Engineer: One helical phenylalanine on the target has four antibody side chains gathered around it. What are we looking at?

Analyst: An Imm63 family immunity protein from Clostridium, possibly just one domain of it, with an antibody Fv as the binder. All structures and outcomes here are computed predictions, with no experimental check.

Engineer: The target sequence is: MKKSAYHYVISEKRQEIKHQVTKNLDELLYSTFKYITFEMACDYEVRNRMEGQDFRRLLFNKQLELINLISEEFSLLLKTEIEVILKKYPFKD

The starting Fv is: VH: EVQLVQSGAEVKKPGESLRISCKGSGYTSTSYWTSWVRQMPGKGLEWMGRIYLDDSVTNYSPSFQGHVTLSADKSISTAYLQWSSLKASDTAIYYCARGDLGSGPFLLSWGQGTLVTVSS VL: DIQMTQSPSSLSASVGDRVTITCRASQSDYGYQNWYQQKPGKAPKLLIYAQSFLQSGVPSRFSGRLSGTDFTLTISSLQPEDFATYYCQQSYFMTTTFGQGTKVEIK

The two are predicted to dock like this:
Amino acid sequence: MKKSAYHYVISEKRQEIKHQVTKNLDELLYSTFKYITFEMACDYEVRNRMEGQDFRRLLFNKQLELINLISEEFSLLLKTEIEVILKKYPFKD
Amino acid sequence: EVQLVQSGAEVKKPGESLRISCKGSGYTSTSYWTSWVRQMPGKGLEWMGRIYLDDSVTNYSPSFQGHVTLSADKSISTAYLQWSSLKASDTAIYYCARGDLGSGPFLLSWGQGTLVTVSS
Amino acid sequence: DIQMTQSPSSLSASVGDRVTITCRASQSDYGYQNWYQQKPGKAPKLLIYAQSFLQSGVPSRFSGRLSGTDFTLTISSLQPEDFATYYCQQSYFMTTTFGQGTKVEIK
């Protein structure tokens, strides 16, 4: 009983630690790819400026496209952040 | 209401260290860049560098690389600008500024500025 | 490195005048160009972003335009509150550069 319970506690501790490391890496990767894809989307938008609309339409759409190539989950996270931005700063067309 | 509040004016002697701060309020996220901008007396604006609050990743202007240190404490939404050894030529107003939440390469919100005077 | 050359360094104008300030990048760029206004003893204020977009709360007499490596700030009819120093800025990926500034003074 004590030996079996000790092994169970160690196993749960190891799994918890592994989960925390994986989560921190995902957060780091998301941040990294978010601003890399943002810079790439800025370059794209400047070269492909569509007159008569808010420049952020092409910028955000391109960034979402680029980050989705890396991770669909990251694309969903970014979409949520963009929705927050747009509630405060709606498109101006 | 987005605000950047900087620490108060400083009077220092050459060779002393200094850290000044820039605290953000009214933000819903710490996923943003904070830039530091120097303005020497009677002169123009000079971009010094920026730091991402979430992960402390920094980019320095070549003119300031190795001369100052940027750091952040995201738990209190604060960015720092630091000198290990001040010079008289560091006398200036230092502004912090941030872009929009991940969307703009421009300096939307500005702090009130911190005057640093370095004289013997 | 991208250098920003802003001209003129100063100008004198009367209320109602049309004022044009020019900023030239040293090379082709794919970054965003912005304009800031600064009054004595105050922090800079964003006027124009992403070449030609007007920041919220900025009067429509302010406009920005990009042509090649030249971008301009125009004030169509100068008002008393517009006497200030104006800075262009290029934001390029991980760095940014300001122009030298243009002081707009009362004639």

How do they meet?

Analyst: Numbering runs sequentially along each chain. H: and L: mark the heavy and light chains, and target residues have no prefix. That phenylalanine, Phe55, is surrounded by L:Tyr32, L:Tyr49, L:Ala50 and L:Phe53. H:Trp33 and H:Tyr52 rest against Tyr35, and H:Arg50 forms a salt bridge with Glu39.

Engineer: The first mutant is L:Tyr30Lys, in CDR-L1, where the tyrosine lies against Arg47. What happens?

Analyst: It is predicted to bind better and becomes the best design so far. The lysine only grazes Val46, so the contacts don't explain the gain.

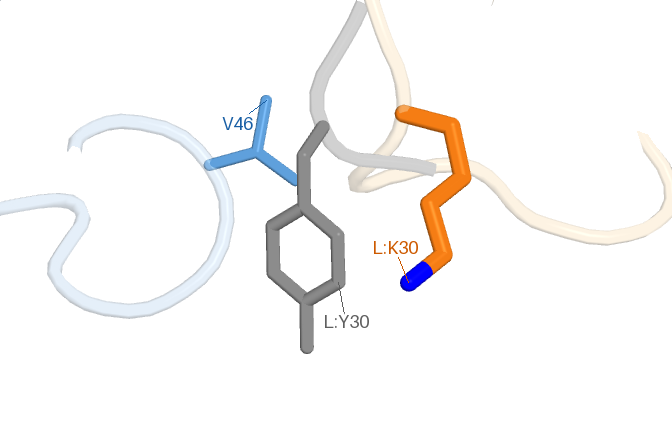
L:Tyr30Lys near Val46, with the old side chain overlaid in gray, the new one in orange and the target in blue. These views use one predicted model apiece and draw its polar contacts as dashes; only those that persist from model to model count as bonds in the text.

Engineer: What about H:Ser31Arg/H:Pro105Leu? The CDR-H1 serine hydrogen-bonds to the target's Ser31, and the CDR-H3 proline sits against Phe38.

Analyst: Predicted affinity is about the same, so neither change is kept. The arginine rests on Glu81, and the leucine reaches both Phe38 and Cys42. But the pose shifts and L:Phe53 leaves Asp54, so gains and losses may cancel.

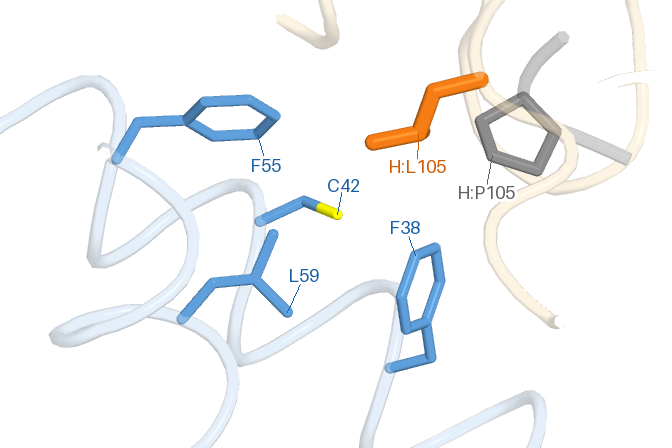
H:Pro105Leu with the target's Phe38, Cys42, Phe55 and Leu59.

Engineer: And H:Ser31Gly alone, removing the hydroxyl that bonds to the target's Ser31?

Analyst: Predicted binding is essentially unchanged, and the serine stays. Glycine makes no lasting contact, which suggests that this hydrogen bond contributes little.

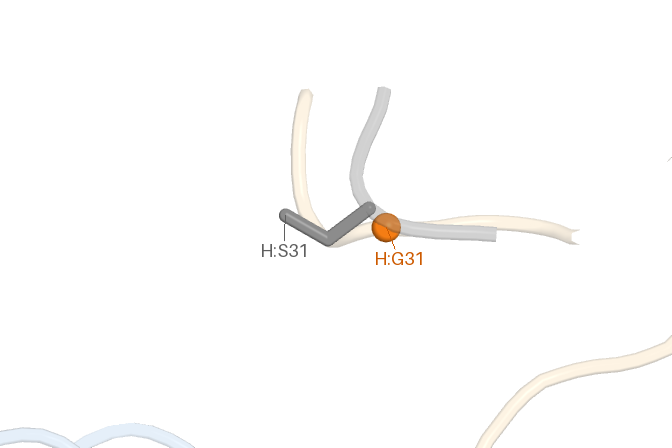
H:Ser31Gly, with no target residue close enough to draw.

Engineer: H:Asp55Ser is in CDR-H2, where the aspartate just brushes Thr32 and Tyr35. How does it fare?

Analyst: Predicted affinity rises, making this the best design so far. The serine lightly touches Leu28, while L:Tyr32 loses a contact with Leu59. No new bond accounts for the gain. Perhaps a small, neutral side chain is easier to accommodate here than a charge without a partner.

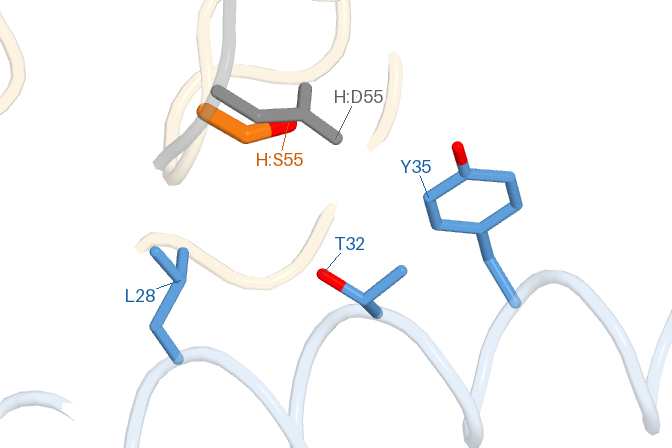
H:Asp55Ser beside the target's Leu28, Thr32 and Tyr35.

Engineer: Now H:Asp54Leu/L:Gln51Glu. The CDR-H2 aspartate nestles against the target's Ser31 and hydrogen-bonds to it, and the CDR-L2 glutamine hydrogen-bonds to Arg49.

Analyst: The pair is predicted to impair binding and is dropped. The glutamate makes a salt bridge with Arg49, but L:Ala50 loses its backbone hydrogen bond to that residue. The leucine only skims Glu27 and Ser31, and H:Leu101 comes off Phe38. The lost hydrogen bonds may outweigh the bridge, though the two changes can't be separated.

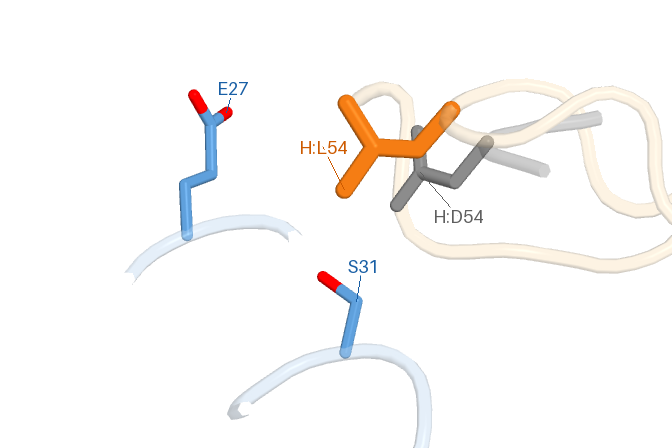
H:Asp54Leu with the target's Glu27 and Ser31.

Engineer: Take L:Tyr32Arg/L:Phe93Trp. The CDR-L1 tyrosine lies across Cys42, Val46 and Phe55 and hydrogen-bonds to Glu45. The CDR-L3 phenylalanine leans on Glu39 and Asp43.

Analyst: This mutant is predicted to bind far worse and is discarded. Its pose is too uncertain to read contacts from. Arginine may be a poor substitute for a ring on that nonpolar patch, or tryptophan may be too bulky.

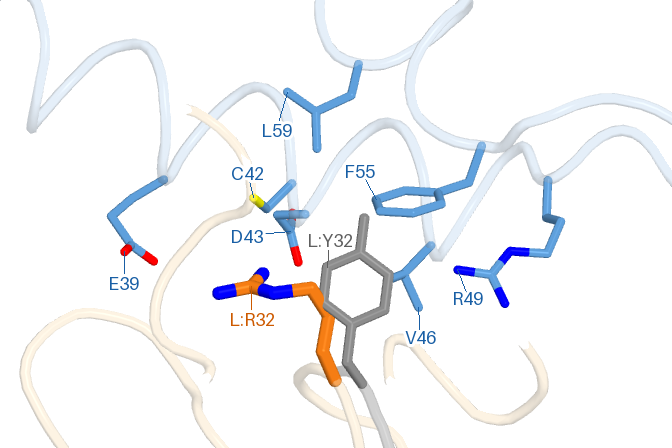
L:Tyr32Arg with the target's Glu39, Cys42, Asp43, Val46, Arg49, Phe55 and Leu59.

Engineer: What does H:Ser31Asp/L:Gly31Ser do? The serine now hydrogen-bonds to the target's Ser31 and Lys34, and the CDR-L1 glycine grazes Val46.

Analyst: Predicted affinity falls steeply, so both are set aside. The aspartate gains a salt bridge with Lys34 but sits close to the negative Glu81, and the new serine still only grazes Val46. Charge repulsion is a plausible cause, although the light-chain change could contribute.

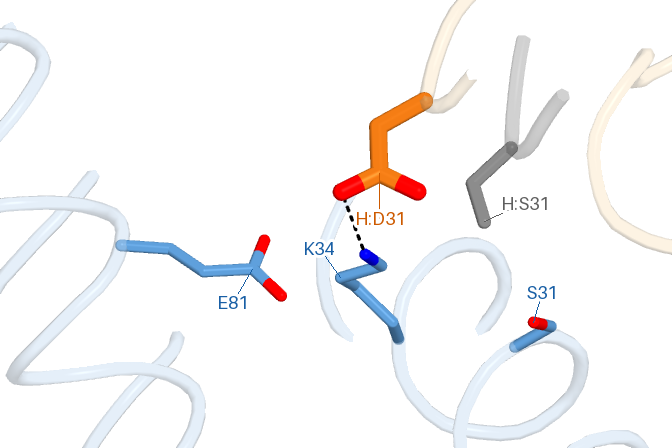
H:Ser31Asp with the target's Ser31, Lys34 and Glu81.

Engineer: H:Asp100Lys reverses a charge in CDR-H3, at a residue in faint contact with Tyr89. What is the outcome?

Analyst: It is predicted to destabilize the complex, and the aspartate stays. The lysine finds no steady partner, H:Leu101 leaves Phe38, and H:Ser31 loses its bond to Lys34. The aspartate may matter more for positioning the loop than for touching the target.

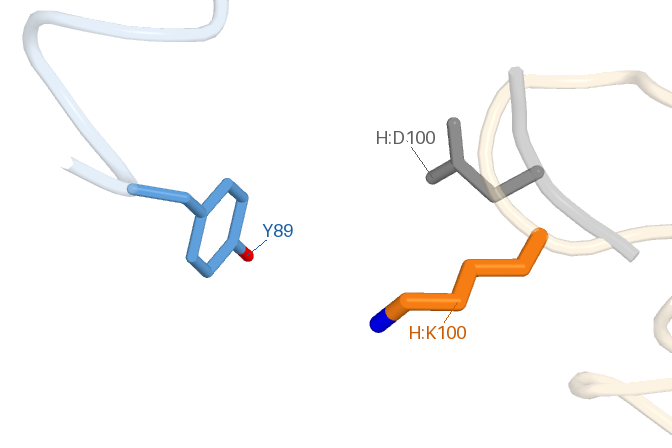
H:Asp100Lys near the target's Tyr89.

Engineer: Consider L:Gly31Arg/L:Phe53Tyr. The glycine brushes Val46, and the CDR-L2 phenylalanine rests on Asp54 and Phe55.

Analyst: Together they are predicted to improve binding, and both join the best design so far. The tyrosine keeps the ring's packing and adds hydrogen bonds to the backbone of Gln53 and Phe55. The arginine merely brushes Val46, and H:Ser31 loses its bond to Lys34. A hydroxyl meeting exposed loop backbone is an appealing explanation, but neither change appears alone, so the credit is shared.

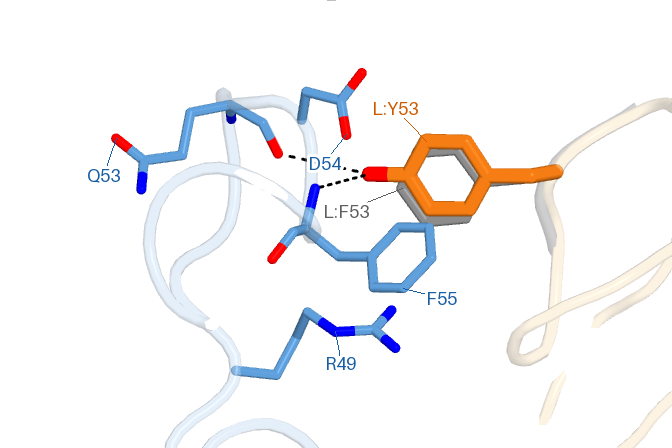
L:Phe53Tyr with the target's Arg49, Gln53, Asp54 and Phe55.

Engineer: How about H:Trp33Tyr/L:Met94Gln? The CDR-H1 tryptophan lies against Tyr35, and the CDR-L3 methionine lightly touches Tyr35 and Glu39.

Analyst: That mutant is predicted to bind worse and isn't kept. The new tyrosine has no steady contact, and the glutamine only skims Glu39. H:Ser31 and H:Tyr52 lose their hydrogen bonds to the target's Ser31. Instead, H:Ser31 bonds to Lys34 and Glu81, and H:Asp54 forms a salt bridge with Lys34. Losing the broad indole ring may let these loops slip.

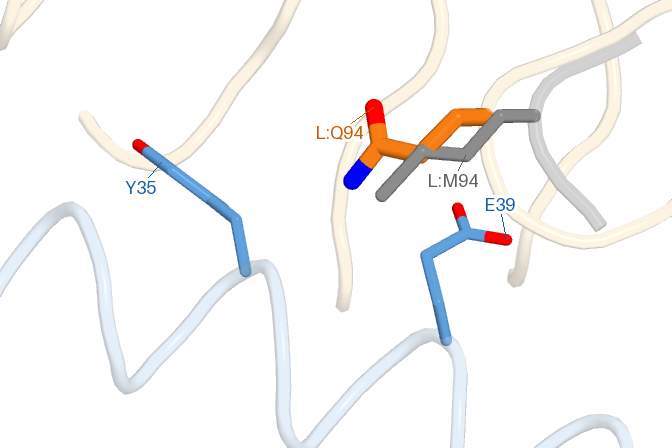
L:Met94Gln beside the target's Tyr35 and Glu39.

Engineer: H:Trp33Val/H:Tyr52Phe alters both rings on Tyr35. H:Tyr52, in CDR-H2, also sits against the target's Ser31 and hydrogen-bonds to its side chain and backbone.

Analyst: Predicted affinity falls, so the original residues remain. Valine makes no lasting contact. Phenylalanine stays on Tyr35, now joined by H:Asp54, but has no hydroxyl for the target's Ser31. H:Ser31 again switches to Lys34 and Glu81. Both mutants lacking the tryptophan lose its packing, which suggests it matters, though each carries a second change.

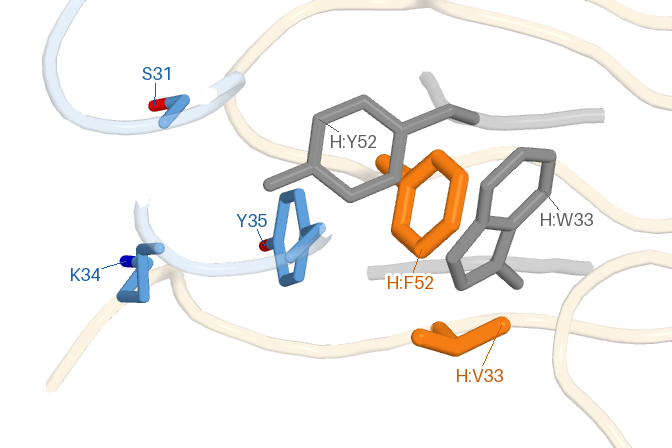
H:Trp33Val/H:Tyr52Phe with the target's Ser31, Lys34 and Tyr35.

Engineer: What if the only change is H:Asp54Gly, at the aspartate that touches and hydrogen-bonds to the target's Ser31?

Analyst: It is predicted to destabilize the complex severely and is dropped. Glycine holds no contact, H:Ser31 and H:Tyr52 lose hydrogen bonds to the target's Ser31, and the H:Arg50 salt bridge with Glu39 breaks. H:Tyr52 picks up Lys34, and H:Leu101 meets Arg56 and Phe60. Such widespread rearrangement suggests that the aspartate helps hold the heavy chain in place.

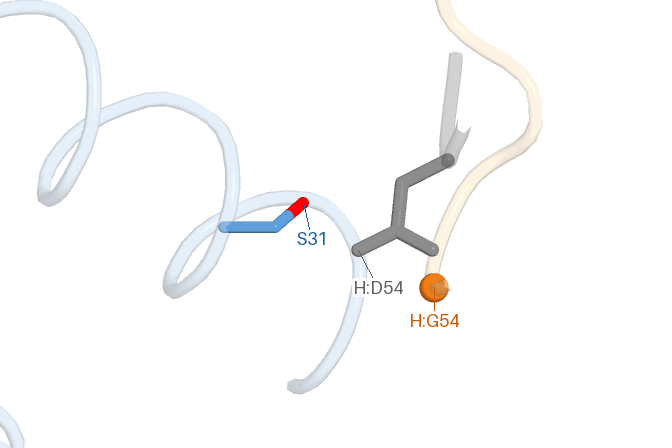
H:Asp54Gly near the target's Ser31.

Engineer: Next door is H:Ser55Lys, where the serine just reaches Leu28. What is predicted?

Analyst: Binding is predicted to get worse, so serine is retained. The lysine has no steady contact, and H:Ser31 and H:Tyr52 lose their hydrogen bonds to the target's Ser31. With serine ahead of both aspartate and lysine, the position seems to prefer something small and uncharged.

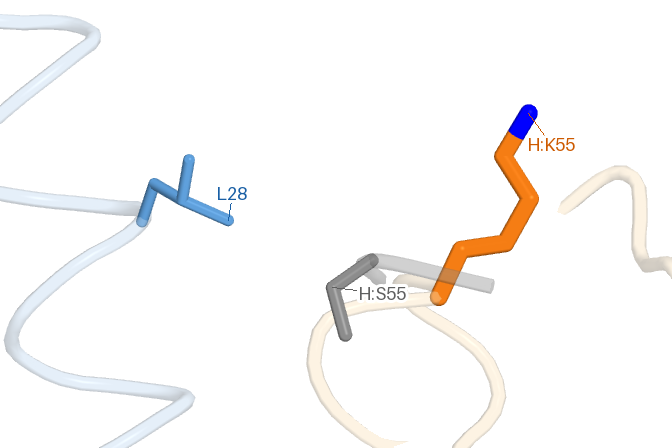
H:Ser55Lys near the target's Leu28.

Engineer: Then there is H:Ser31Leu/H:Arg50Gln. The serine bonds to the target's Ser31, and the CDR-H2 arginine pairs with Glu39.

Analyst: A large fall in predicted affinity rules this one out. The glutamine only brushes Tyr35, and the leucine grazes Lys34 and Glu81. H:Tyr52 leaves Ser31 and Tyr35 for Lys34. H:Ser55 gains a bond to the target's Ser31 and L:Lys30 settles on Val46, evidently without compensating. Since H:Ser31 tolerates glycine, the lost salt bridge is the likelier cause, but leucine's bulk may also count.

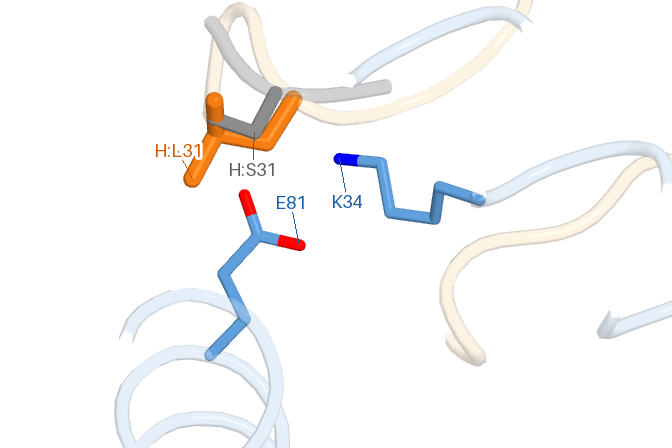
H:Ser31Leu with the target's Lys34 and Glu81.

Engineer: H:Asp54Gln puts a longer, neutral polar side chain where the aspartate hydrogen-bonds to the target's Ser31. How does it compare?

Analyst: It is predicted to impair binding and is not carried forward. Glutamine still lies against Ser31 but makes no hydrogen bond, perhaps because its extra length misplaces the amide.

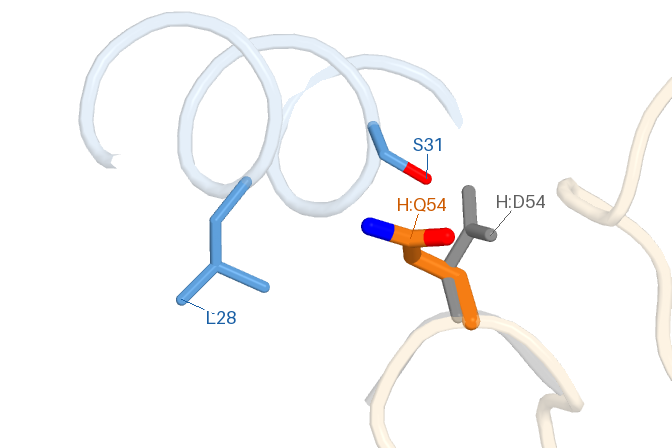
H:Asp54Gln with the target's Leu28 and Ser31.

Engineer: And H:Leu101Ile, in CDR-H3, where the leucine now makes only slight contact with Ile85?

Analyst: Predicted affinity holds about level, and leucine stays. Isoleucine rests on Phe38, and L:Lys30 is no longer close to the positive Arg47. Both look helpful, so the contacts don't explain the lack of gain.

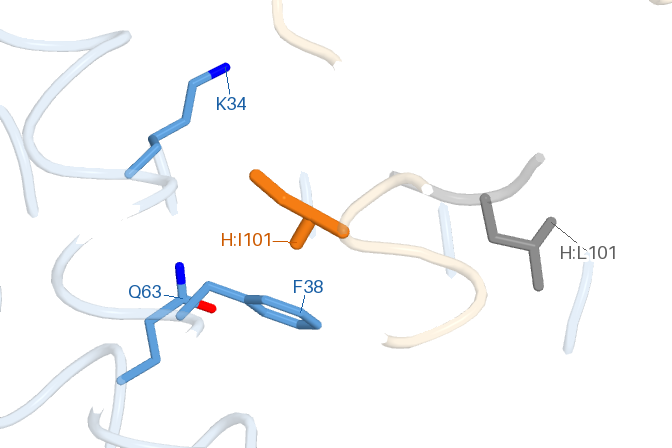
H:Leu101Ile with the target's Lys34, Phe38 and Gln63.

Engineer: What about H:Asp54Ser, a short hydroxyl side chain in place of the aspartate bonded to the target's Ser31?

Analyst: It is predicted to bind worse, so the aspartate remains. Serine keeps a hydrogen bond to Ser31 but loses the packing. H:Ser103 gains Phe38, H:Pro105 leaves Cys42, and L:Lys30 is again clear of Arg47. A hydrogen bond alone seems insufficient, and aspartate's shape or charge probably matters too.

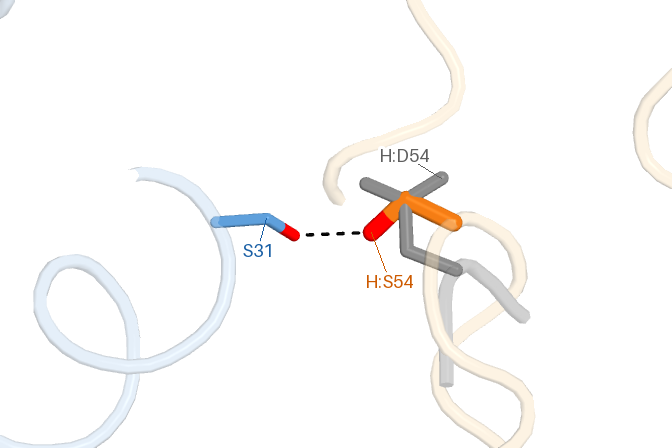
H:Asp54Ser beside the target's Ser31.

Engineer: Which design is best overall?

Analyst: The one carrying H:Asp55Ser/L:Tyr30Lys/L:Gly31Arg/L:Phe53Tyr. It is predicted to bind far better than the start, and its interface is modelled with confidence.

Its sequence is: VH: EVQLVQSGAEVKKPGESLRISCKGSGYTSTSYWTSWVRQMPGKGLEWMGRIYLDSSVTNYSPSFQGHVTLSADKSISTAYLQWSSLKASDTAIYYCARGDLGSGPFLLSWGQGTLVTVSS VL: DIQMTQSPSSLSASVGDRVTITCRASQSDKRYQNWYQQKPGKAPKLLIYAQSYLQSGVPSRFSGRLSGTDFTLTISSLQPEDFATYYCQQSYFMTTTFGQGTKVEIK

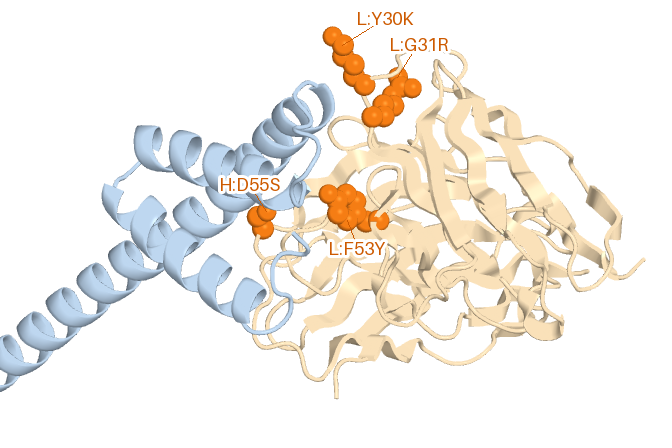
The final complex, with the target in pale blue, the binder in pale orange and the side chains that differ from the start as orange spheres.

Engineer: So what does this target want from a binder?

Analyst: The predictions favor aromatic cover around Phe55, from L:Tyr32, L:Tyr49, L:Tyr53 and H:Phe106, with the small L:Ala50 alongside, bonding to Arg49 through its backbone. Each tyrosine also makes a polar contact: L:Tyr32 with Glu45, L:Tyr49 with Lys92, and L:Tyr53 with the backbone of Gln53 and Phe55.

In the heavy chain they favor H:Trp33 and H:Tyr52 against Tyr35, a positive H:Arg50 opposite Glu39, and nonpolar contact with Phe38 and Cys42, supplied by H:Pro105. The clearest preference is for H:Asp54 at the target's Ser31, followed in the chain by a small, neutral H:Ser55. L:Lys30 is favored over tyrosine despite lying near Arg47, for reasons that remain unclear.

They argue against replacing H:Asp54 and against lysine in place of H:Ser55 or H:Asp100. More tentatively, since these come from paired changes, avoid giving up H:Trp33, H:Arg50 or L:Tyr32, or placing an acid near Glu81. A new salt bridge is not enough by itself, as several mutants gain one and are still predicted to bind worse.